User: Which surface does this minibinder cover on its target, a DUF3237 family protein from Treponema bryantii?

Target: MEKLFEINVHITGFNQVKSPEMTVNFISFDGYCDTPFFKGTIIEGGVDTQKFETGKDGTLSARYILKGKDNKDKDTFIFIENNGICKPDGTVTTVPCIITDNEKLRPIFAGKLSGKVVGVDTPEHDRIIIEIYKD

Starting binder: DEEREELLLNAFEFALNKLEDAADGSIDELDEALEEAQDFLRALKREYEDKGDEDVVDGIDSIFFNVKILYHYQRRQIERREAEQ

In silico complex, binder last:
């Protein structure tokens, strides 16, 4: 399992809809990515939809677009949809799907991917890292 | 592993309870609760890093994530409440 990159996420908004059966969190964010093969930022519209129903595992679905440049300075867009499960013990596992307009980067994102969510252990309370791995 | 699940569940509940106990207070009280929860998780993570238990360490990182999400929600609720005064 090889780590492909980390996305640094900054929460910019939080809205909640609550019903008797389900709570939905609608979390807006921005952020950035700085790796050897790509450097960019999350453009407007990054959102994580989390759903919690009593007696069931929680689900997460984050959607966002990174805009930036590859290591040859080529303008690049990367779309990420990262779907996951939150278990009652607080563990979270995700399976990302990654699409890009950069022909050279597509093979890097091909195949089975997995993700981890990491709360950053720092005094800053709104910073999160998303780690993406190739199996 | 039932032992690992129980460990993580207890850690998650402890951290969540710290934040929930502060939900009706001030931003300062919530920030203090977050710091206490994170101090606990940091110490636990260090213990299992020393043991080489990558699965528990990964679980604690996920719990850190969930604690930050709850914190952000509760902070917004306090801010909205204070703005109405």
């Amino acid at each position: 399992m090889e780590k492909l990159f980390e996305i640094n996420v900054h929460i910019t908004g939080f809205n909640q809809v609550k019903s008797p059966e389900m709570t939905v969190n609608f979390i807006s964010f921005d952020g950035y990515c700085d790796t050897p093969f790509f450097k960019g930022t999350i453009i407007e519209g990054g959102v994580d939809t989390q759903k919690f129903e009593t007696g069931k595992d929680g689900t997460l679905s984050a959607r966002y677009i990174l805009k930036g440049k590859d290591n040859k300075d080529k303008d690049t867009f990367i779309f990420i949809e990262n779907n996951g499960i939150c278990k009652p013990d607080g563990t979270v596992t995700t399976v990302p799907c990654i699409i890009t307009d950069n022909e050279k980067l597509r093979p890097i994102f091909a195949g089975k991917l997995s993700g981890k969510v990491v709360g950053v252990d720092t005094p800053e309370h709104d910073r999160i890292i998303i780690e993406i791995y190739k199996d | 592993d039932e032992e690992r699940e129980e460990l993580l569940l207890n850690a998650f509940e402890f951290a969540l309870n710290k934040l929930e106990d502060a939900a009706d207070g001030s931003i300062d009280e919530l920030d203090e609760a977050l710091e206490e929860a994170q101090d606990f998780l940091r110490a636990l993570k260090r213990e299992y890093e020393d043991k080489g238990d990558e699965d528990v360490v990964d679980g604690i990182d996920s719990i850190f994530f969930n604690v930050k999400i709850l914190y952000h929600y509760q902070r917004r609720q306090i801010e909205r409440r204070e703005a109405e005064q």

Expert: It covers several strands and two loops, around target Asp89 and from Gly119 to Asp126. Binder helix 3 lies across the strands, while helices 1 and 2 each meet a loop. All structures and outcomes here are computed, with nothing measured. Edited residues are the binder's, and the partners they touch are the target's.

User: In helix 3, Ser62 touches Thr91 and Val92, Lys68 hydrogen-bonds to the Val120 and Glu124 backbones, and Arg80 grazes Phe14. Is S62K, K68R, R80Q a gain or a loss?

Expert: A large predicted loss. Lys62 loses serine's bond to the Val92 backbone, Arg68 loses Glu124, and Gln80 has no lasting contact. Larger side chains may fit poorly against the target backbone.

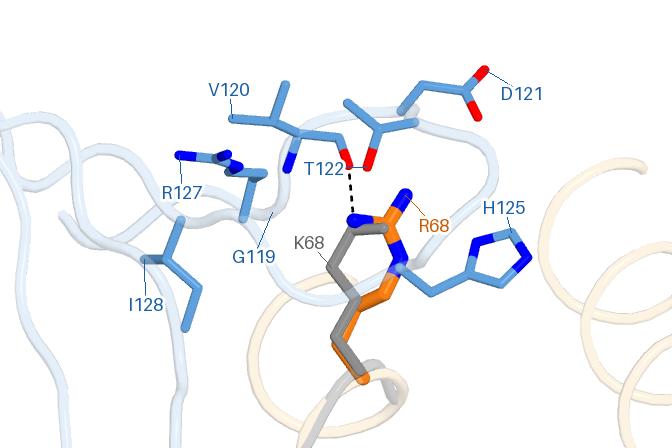
K68R, old side chain gray and new orange, with target Gly119, Val120 and His125 in blue. Each close-up shows one of several predicted models, with close polar atoms joined by dashes; the text goes by what most predictions agree on, which may be fewer bonds.

User: Gly59 skims Thr91, and Tyr71 bonds to His125. Would G59S with Y71K, both in helix 3, be an upgrade?

Expert: More of a wash, as modelled. Ser59 bonds to Thr91 and Lys71 forms a salt bridge with Asp126, perhaps just offsetting the lost His125 contact.

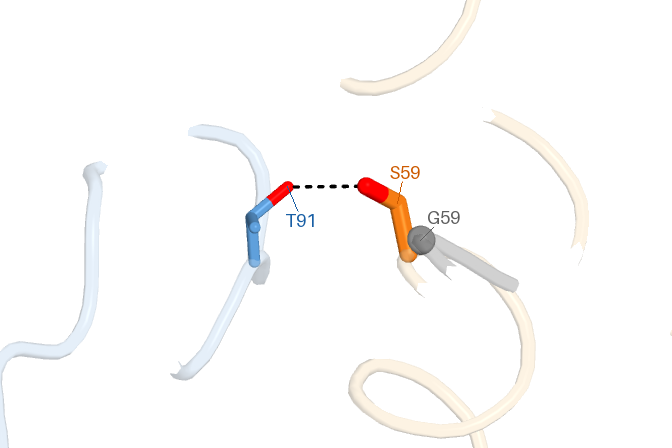
G59S beside target Thr91.

User: Leu9 in helix 1 rests on Asp89, and Arg42 in helix 2 salt-bridges Asp121. What's the verdict on L9K with R42I?

Expert: Neutral, with predicted binding unchanged. Both keep their neighbours. The salt bridge goes, but binder Gln38 bonds to Asp121, possibly compensating.

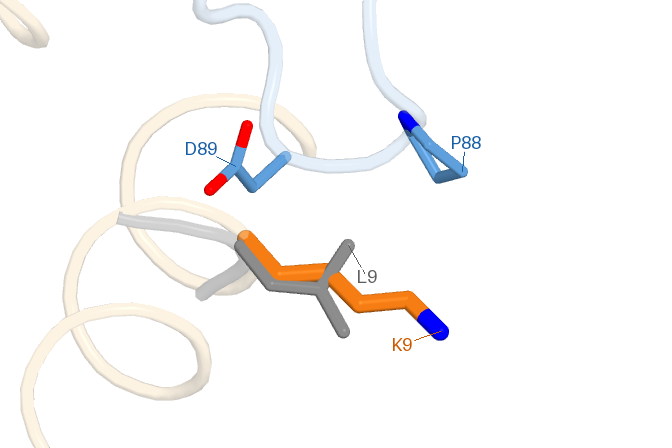
L9K beside target Pro88 and Asp89.

User: Glu5 in helix 1 sits near like-charged Asp89. In helix 3, Phe65 nestles against Leu60, Val117 and Ile128, and Asn66 bonds to the Gly90 backbone. Would E5Q, F65K and N66S make the binder better?

Expert: Probably not; it looks far worse, and the prediction cannot place the binder reliably. Putting a charge into that hydrophobic patch is a plausible cause, though no edit is isolated.

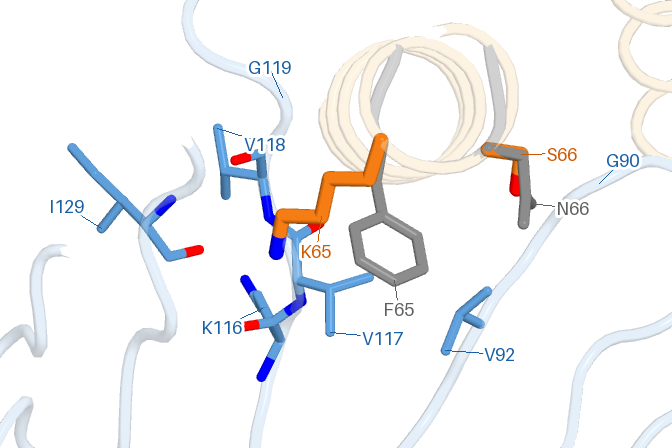
F65K and N66S laid onto the earlier design's pose, near target Gly90, Val92 and Val117.

User: Leu9 touches Asp89, Arg42 pairs with Asp121, and Arg76 in helix 3 bonds to the Phe14 backbone. Gain or loss for L9V, R42Y and R76Q?

Expert: Seemingly neither. All three keep their partners, although Tyr42 cannot form the salt bridge, suggesting these positions are tolerant.

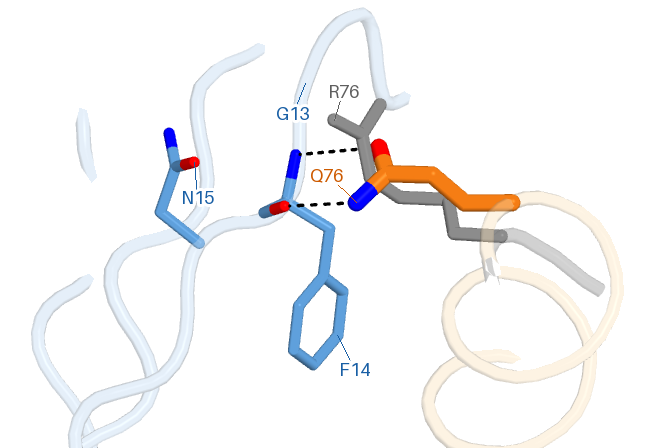
R76Q beside target Gly13, Phe14 and Asn15.

User: Phe12 in helix 1 covers Asp89 and Gly90, and Arg75 in helix 3 brushes His125. Suppose F12L and R75K go in. An upgrade?

Expert: No, a predicted downgrade. Leu12 keeps both partners, but Lys75 has no stable contact and binder Ile63 leaves Gly90. Packing around that loop may loosen.

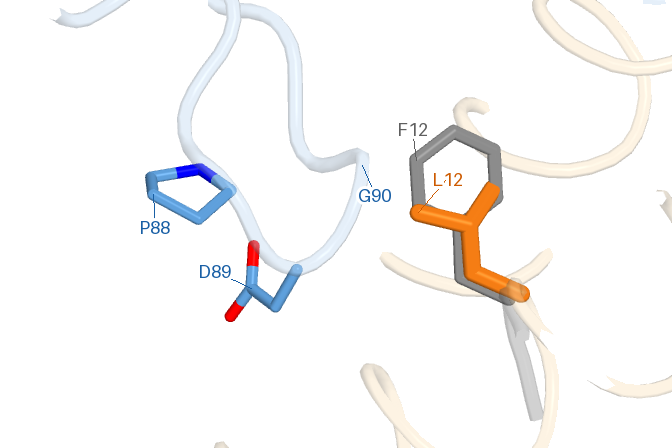
F12L beside target Pro88, Asp89 and Gly90.

User: Leu9 meets Asp89, and Phe65 fills the hydrophobic patch. What's the verdict on L9E with F65M?

Expert: Unfavourable, with much weaker predicted binding. Met65 touches Val92, Val117 and Ile128 but misses Leu60, while Glu9 puts an acid against Asp89. Either could hurt.

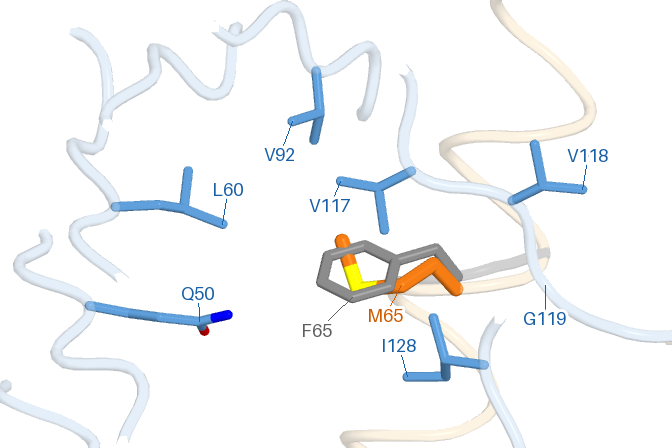
F65M among target Leu60, Val92, Val117 and Ile128.

User: Leu8 in helix 1 touches Asp89, Asp61 in helix 3 meets Val118 and Gly119, and Phe65 occupies its patch. Would L8I, D61E and F65Y help?

Expert: Probably not; the design looks far worse. Ile8 keeps Asp89, Glu61 trades its contacts for a Lys116 salt bridge, and Tyr65 adds bonds to Asp48 and Gln50. These may not repay burying a hydroxyl and losing the backbone bond to Gly119.

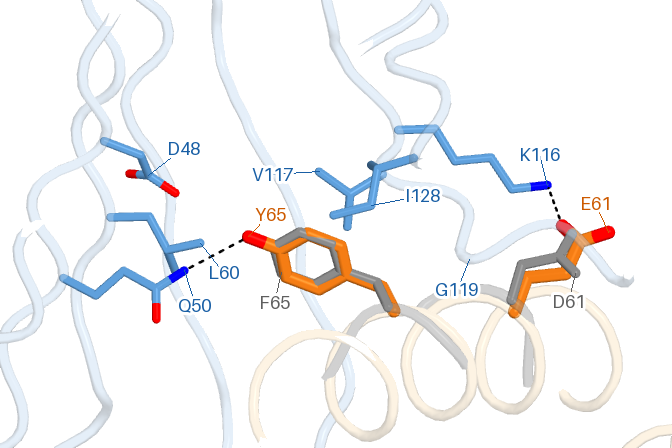
F65Y and D61E with target Asp48, Gln50, Leu60 and Lys116.

User: Phe12 covers Asp89 and Gly90, and Phe64 in helix 3 lies on Gly119 and Asp121. Is F12M with F64Y a gain or a loss?

Expert: Seemingly a large loss. Both keep their partners and Tyr64 adds a bond to Asp121, but binder Ile63 loses Gly90 and binder Ile69 loses Ile27. Helix 3 may sit less snugly.

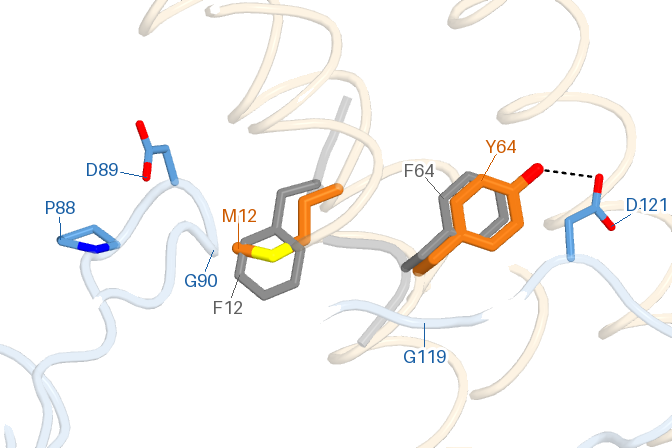
F12M and F64Y with target Asp89, Gly90, Gly119 and Asp121.

User: Asp61 meets Val118 and Gly119, while His72, further along helix 3, touches Ile11, Phe14 and Asp126. Would D61N with H72V be an upgrade?

Expert: Yes, a predicted upgrade, which replaces the start as the working design. Both keep their partners, and binder Lys68 gains Ile128 and the Arg127 backbone. Valine may suit the hydrophobic neighbours, and shedding a negative charge may help near an acidic loop.

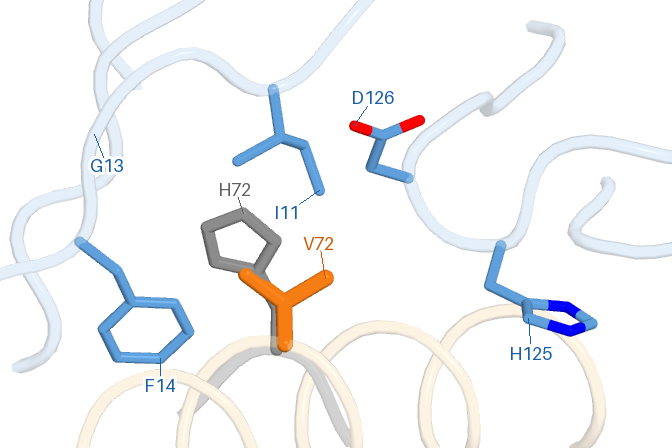
H72V among target Ile11, Phe14 and Asp126.

User: Glu35 in helix 2 has no regular partner, and Phe64 lies on Gly119. What's the verdict on E35D with F64A?

Expert: Favourable: predicted binding improves, and both edits carry forward. Asp35 bonds to His125, and Ala64 touches Gly119 and Val120. Shorter side chains may let this loop settle closer.

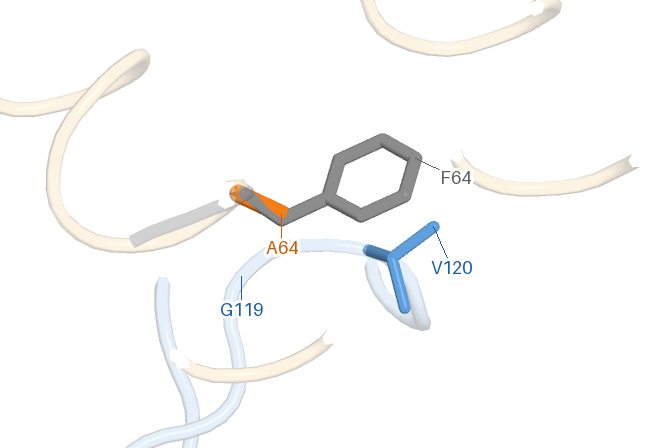
F64A beside target Gly119 and Val120.

User: Leu8 touches Asp89, and Asn66 bonds to Gly90. Would L8H with N66L make the binder better?

Expert: Probably not; it looks unchanged. His8 adds Thr91, and Leu66 lies against Cys86, Gly90 and Val92, apparently an even trade of hydrogen bonding for packing.

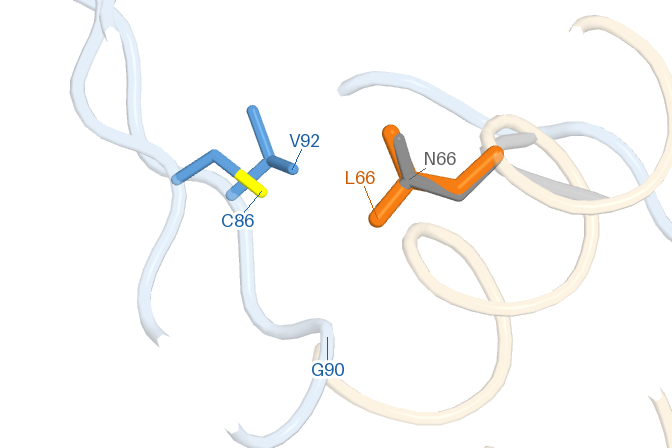
N66L among target Cys86, Gly90 and Val92.

User: Leu8 touches Asp89, Leu16 in helix 1 has no consistent target contact, and Leu34 in helix 2 meets His125. Gain or loss for L8H, L16M and L34A?

Expert: Seemingly a gain, and all three join the working design. His8 adds Thr91, Met16 still lacks a partner, and Ala34 keeps His125. Binder Gln38 gains the Val120 backbone and binder Glu5 leaves Asp89, so the benefit may be partly indirect.

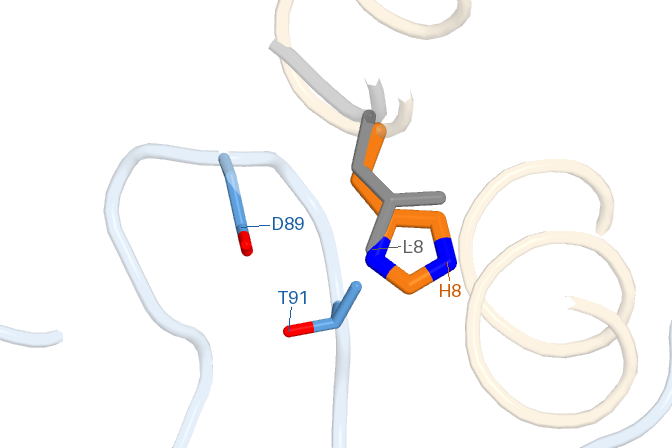
L8H beside target Asp89 and Thr91.

User: Asn61 meets Val118 and Gly119, and Arg76 holds Phe14. Suppose N61G and R76Q go in. An upgrade?

Expert: No, a predicted wash. Gln76 keeps Phe14. Gly61 loses Val118 but retains the Gly119 bond, presumably because that bond needs only backbone atoms.

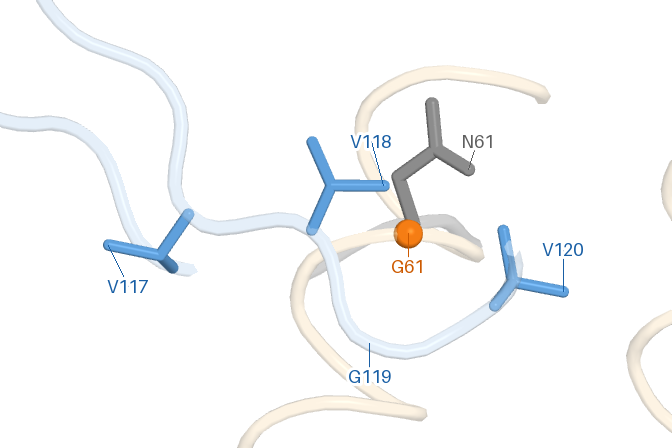
N61G beside target Val118 and Gly119.

User: Gln38 in helix 2 bonds to the Gly119, Val120 and Thr122 backbones, and Tyr73 in helix 3 touches Phe14 and Gln16. What's the verdict on Q38R with Y73K?

Expert: Neutral, by prediction. Arg38 keeps Val120 and Thr122 and adds Pro123, while Lys73 keeps Phe14. These long side chains seem adequate substitutes.

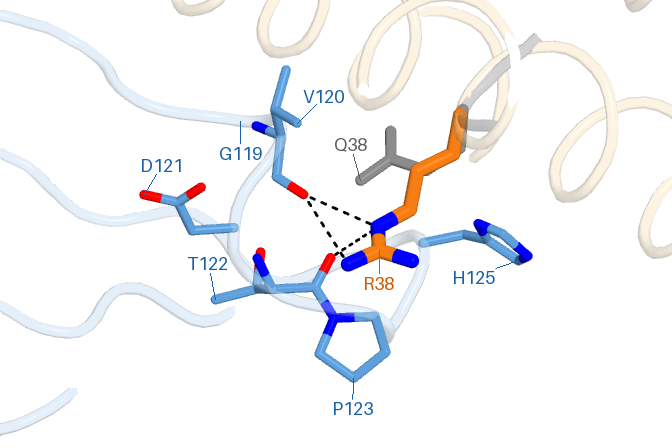
Q38R beside target Val120, Thr122 and Pro123.

User: Phe12 covers Asp89 and Gly90, and Arg76 holds Phe14. Would F12L with R76Q improve things?

Expert: Probably not; it looks unchanged. Both keep their partners, and Gln76 adds Gly13. The earlier loss with F12L may therefore reflect R75K or the different background.

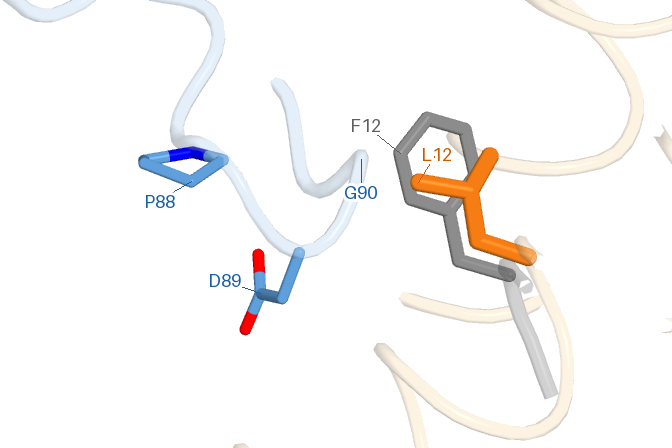
F12L near target Pro88, Asp89 and Gly90.

User: Arg42 now touches Val120, Ser62 meets Thr91 and Val92, and Tyr71 rests on His125. Is R42F, S62R, Y71F a gain or a loss?

Expert: A large predicted loss. Phe42 adds Asp121, Phe71 keeps His125, and Arg62 reaches Lys116 while still bonding to Val92. Binder His8 loses Thr91, and binder Gln38 loses Gly119 and Val120. Crowding at position 62 would fit both this design and the one with S62K.

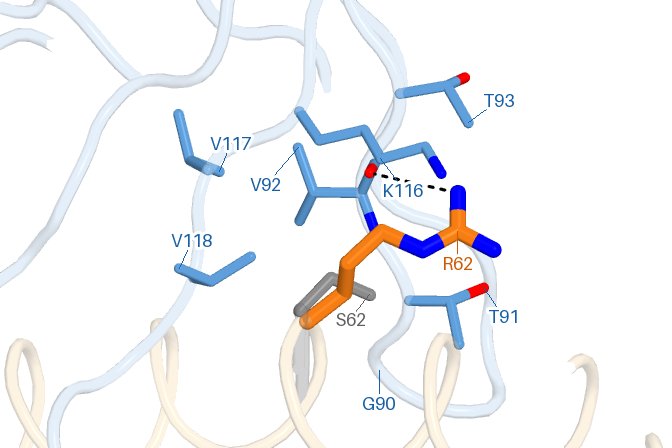
S62R among target Thr91, Val92 and Lys116.

User: Asp31 in helix 2 grazes His125, and Val72 touches Ile11, Phe14 and Asp126. Would D31L with V72A be an upgrade?

Expert: More of a wash, as computed. Both new residues make only glancing contact, while binder Arg42 regains its Asp121 salt bridge. Close packing at position 72 seems dispensable.

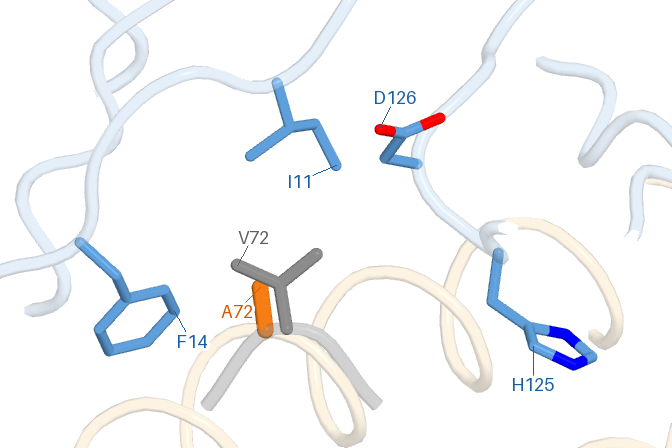
V72A near target Ile11, Phe14 and Asp126.

User: Phe12 covers Asp89 and Gly90, Asn61 meets Val118 and Gly119, and Lys68 bonds to the Gly119, Thr122, Glu124 and Arg127 backbones. What's the verdict on F12L, N61V and K68L?

Expert: Unfavourable, with weaker predicted binding. Leu12 keeps its partners, Val61 loses the Gly119 bond, and Leu68 only touches His125 and Ile128. Binder Gln38 also loses its backbone bonds. Without lysine's amino group, the loop is probably held less well.

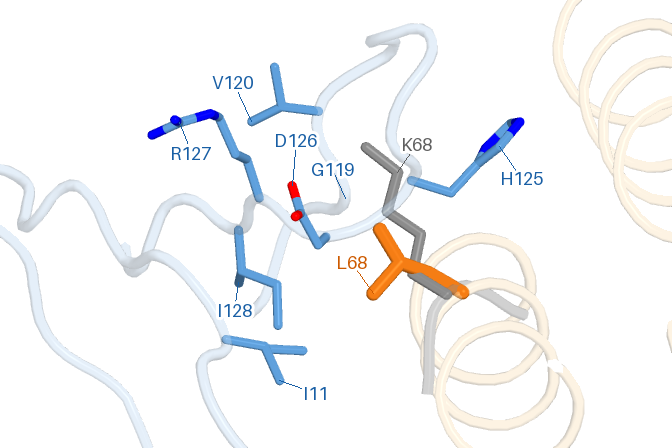
K68L among target Gly119, His125, Arg127 and Ile128.

User: Which design comes out best overall?

Expert: The working design with L8H, L16M, L34A, E35D, D61N, F64A and H72V. It is predicted to be far better than the start, with a confidently modelled interface.

Its sequence: DEEREELHLNAFEFAMNKLEDAADGSIDELDEAADEAQDFLRALKREYEDKGDEDVVDGINSIAFNVKILYVYQRRQIERREAEQ

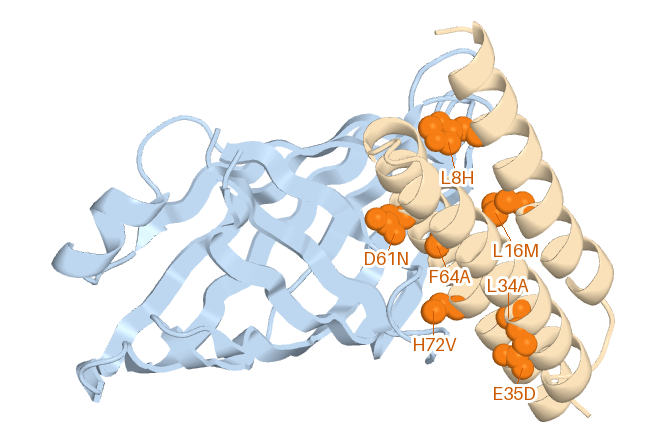
The final complex, target pale blue and binder pale orange, with side chains that differ from the start as orange spheres.

User: What does this target want from a binder?

Expert: The predictions favour an interface carried by helix 3: Phe65 on the hydrophobic patch, a small Ser62 against target Val92, and Lys68 donating hydrogen bonds to the backbone around target His125. Near that loop they favour binder Asn61, Val72, a short acidic Asp35, and alanines at 34 and 64. Binder positions 9, 42 and 76 tolerate several substitutions.

They disfavour designs with lysine, methionine or tyrosine at 65, long basic residues at 62, replacements for Lys68, or F12M with F64Y. Because the edits come in groups, each single-position preference is an inference, and an added hydrogen bond or salt bridge does not guarantee better predicted binding.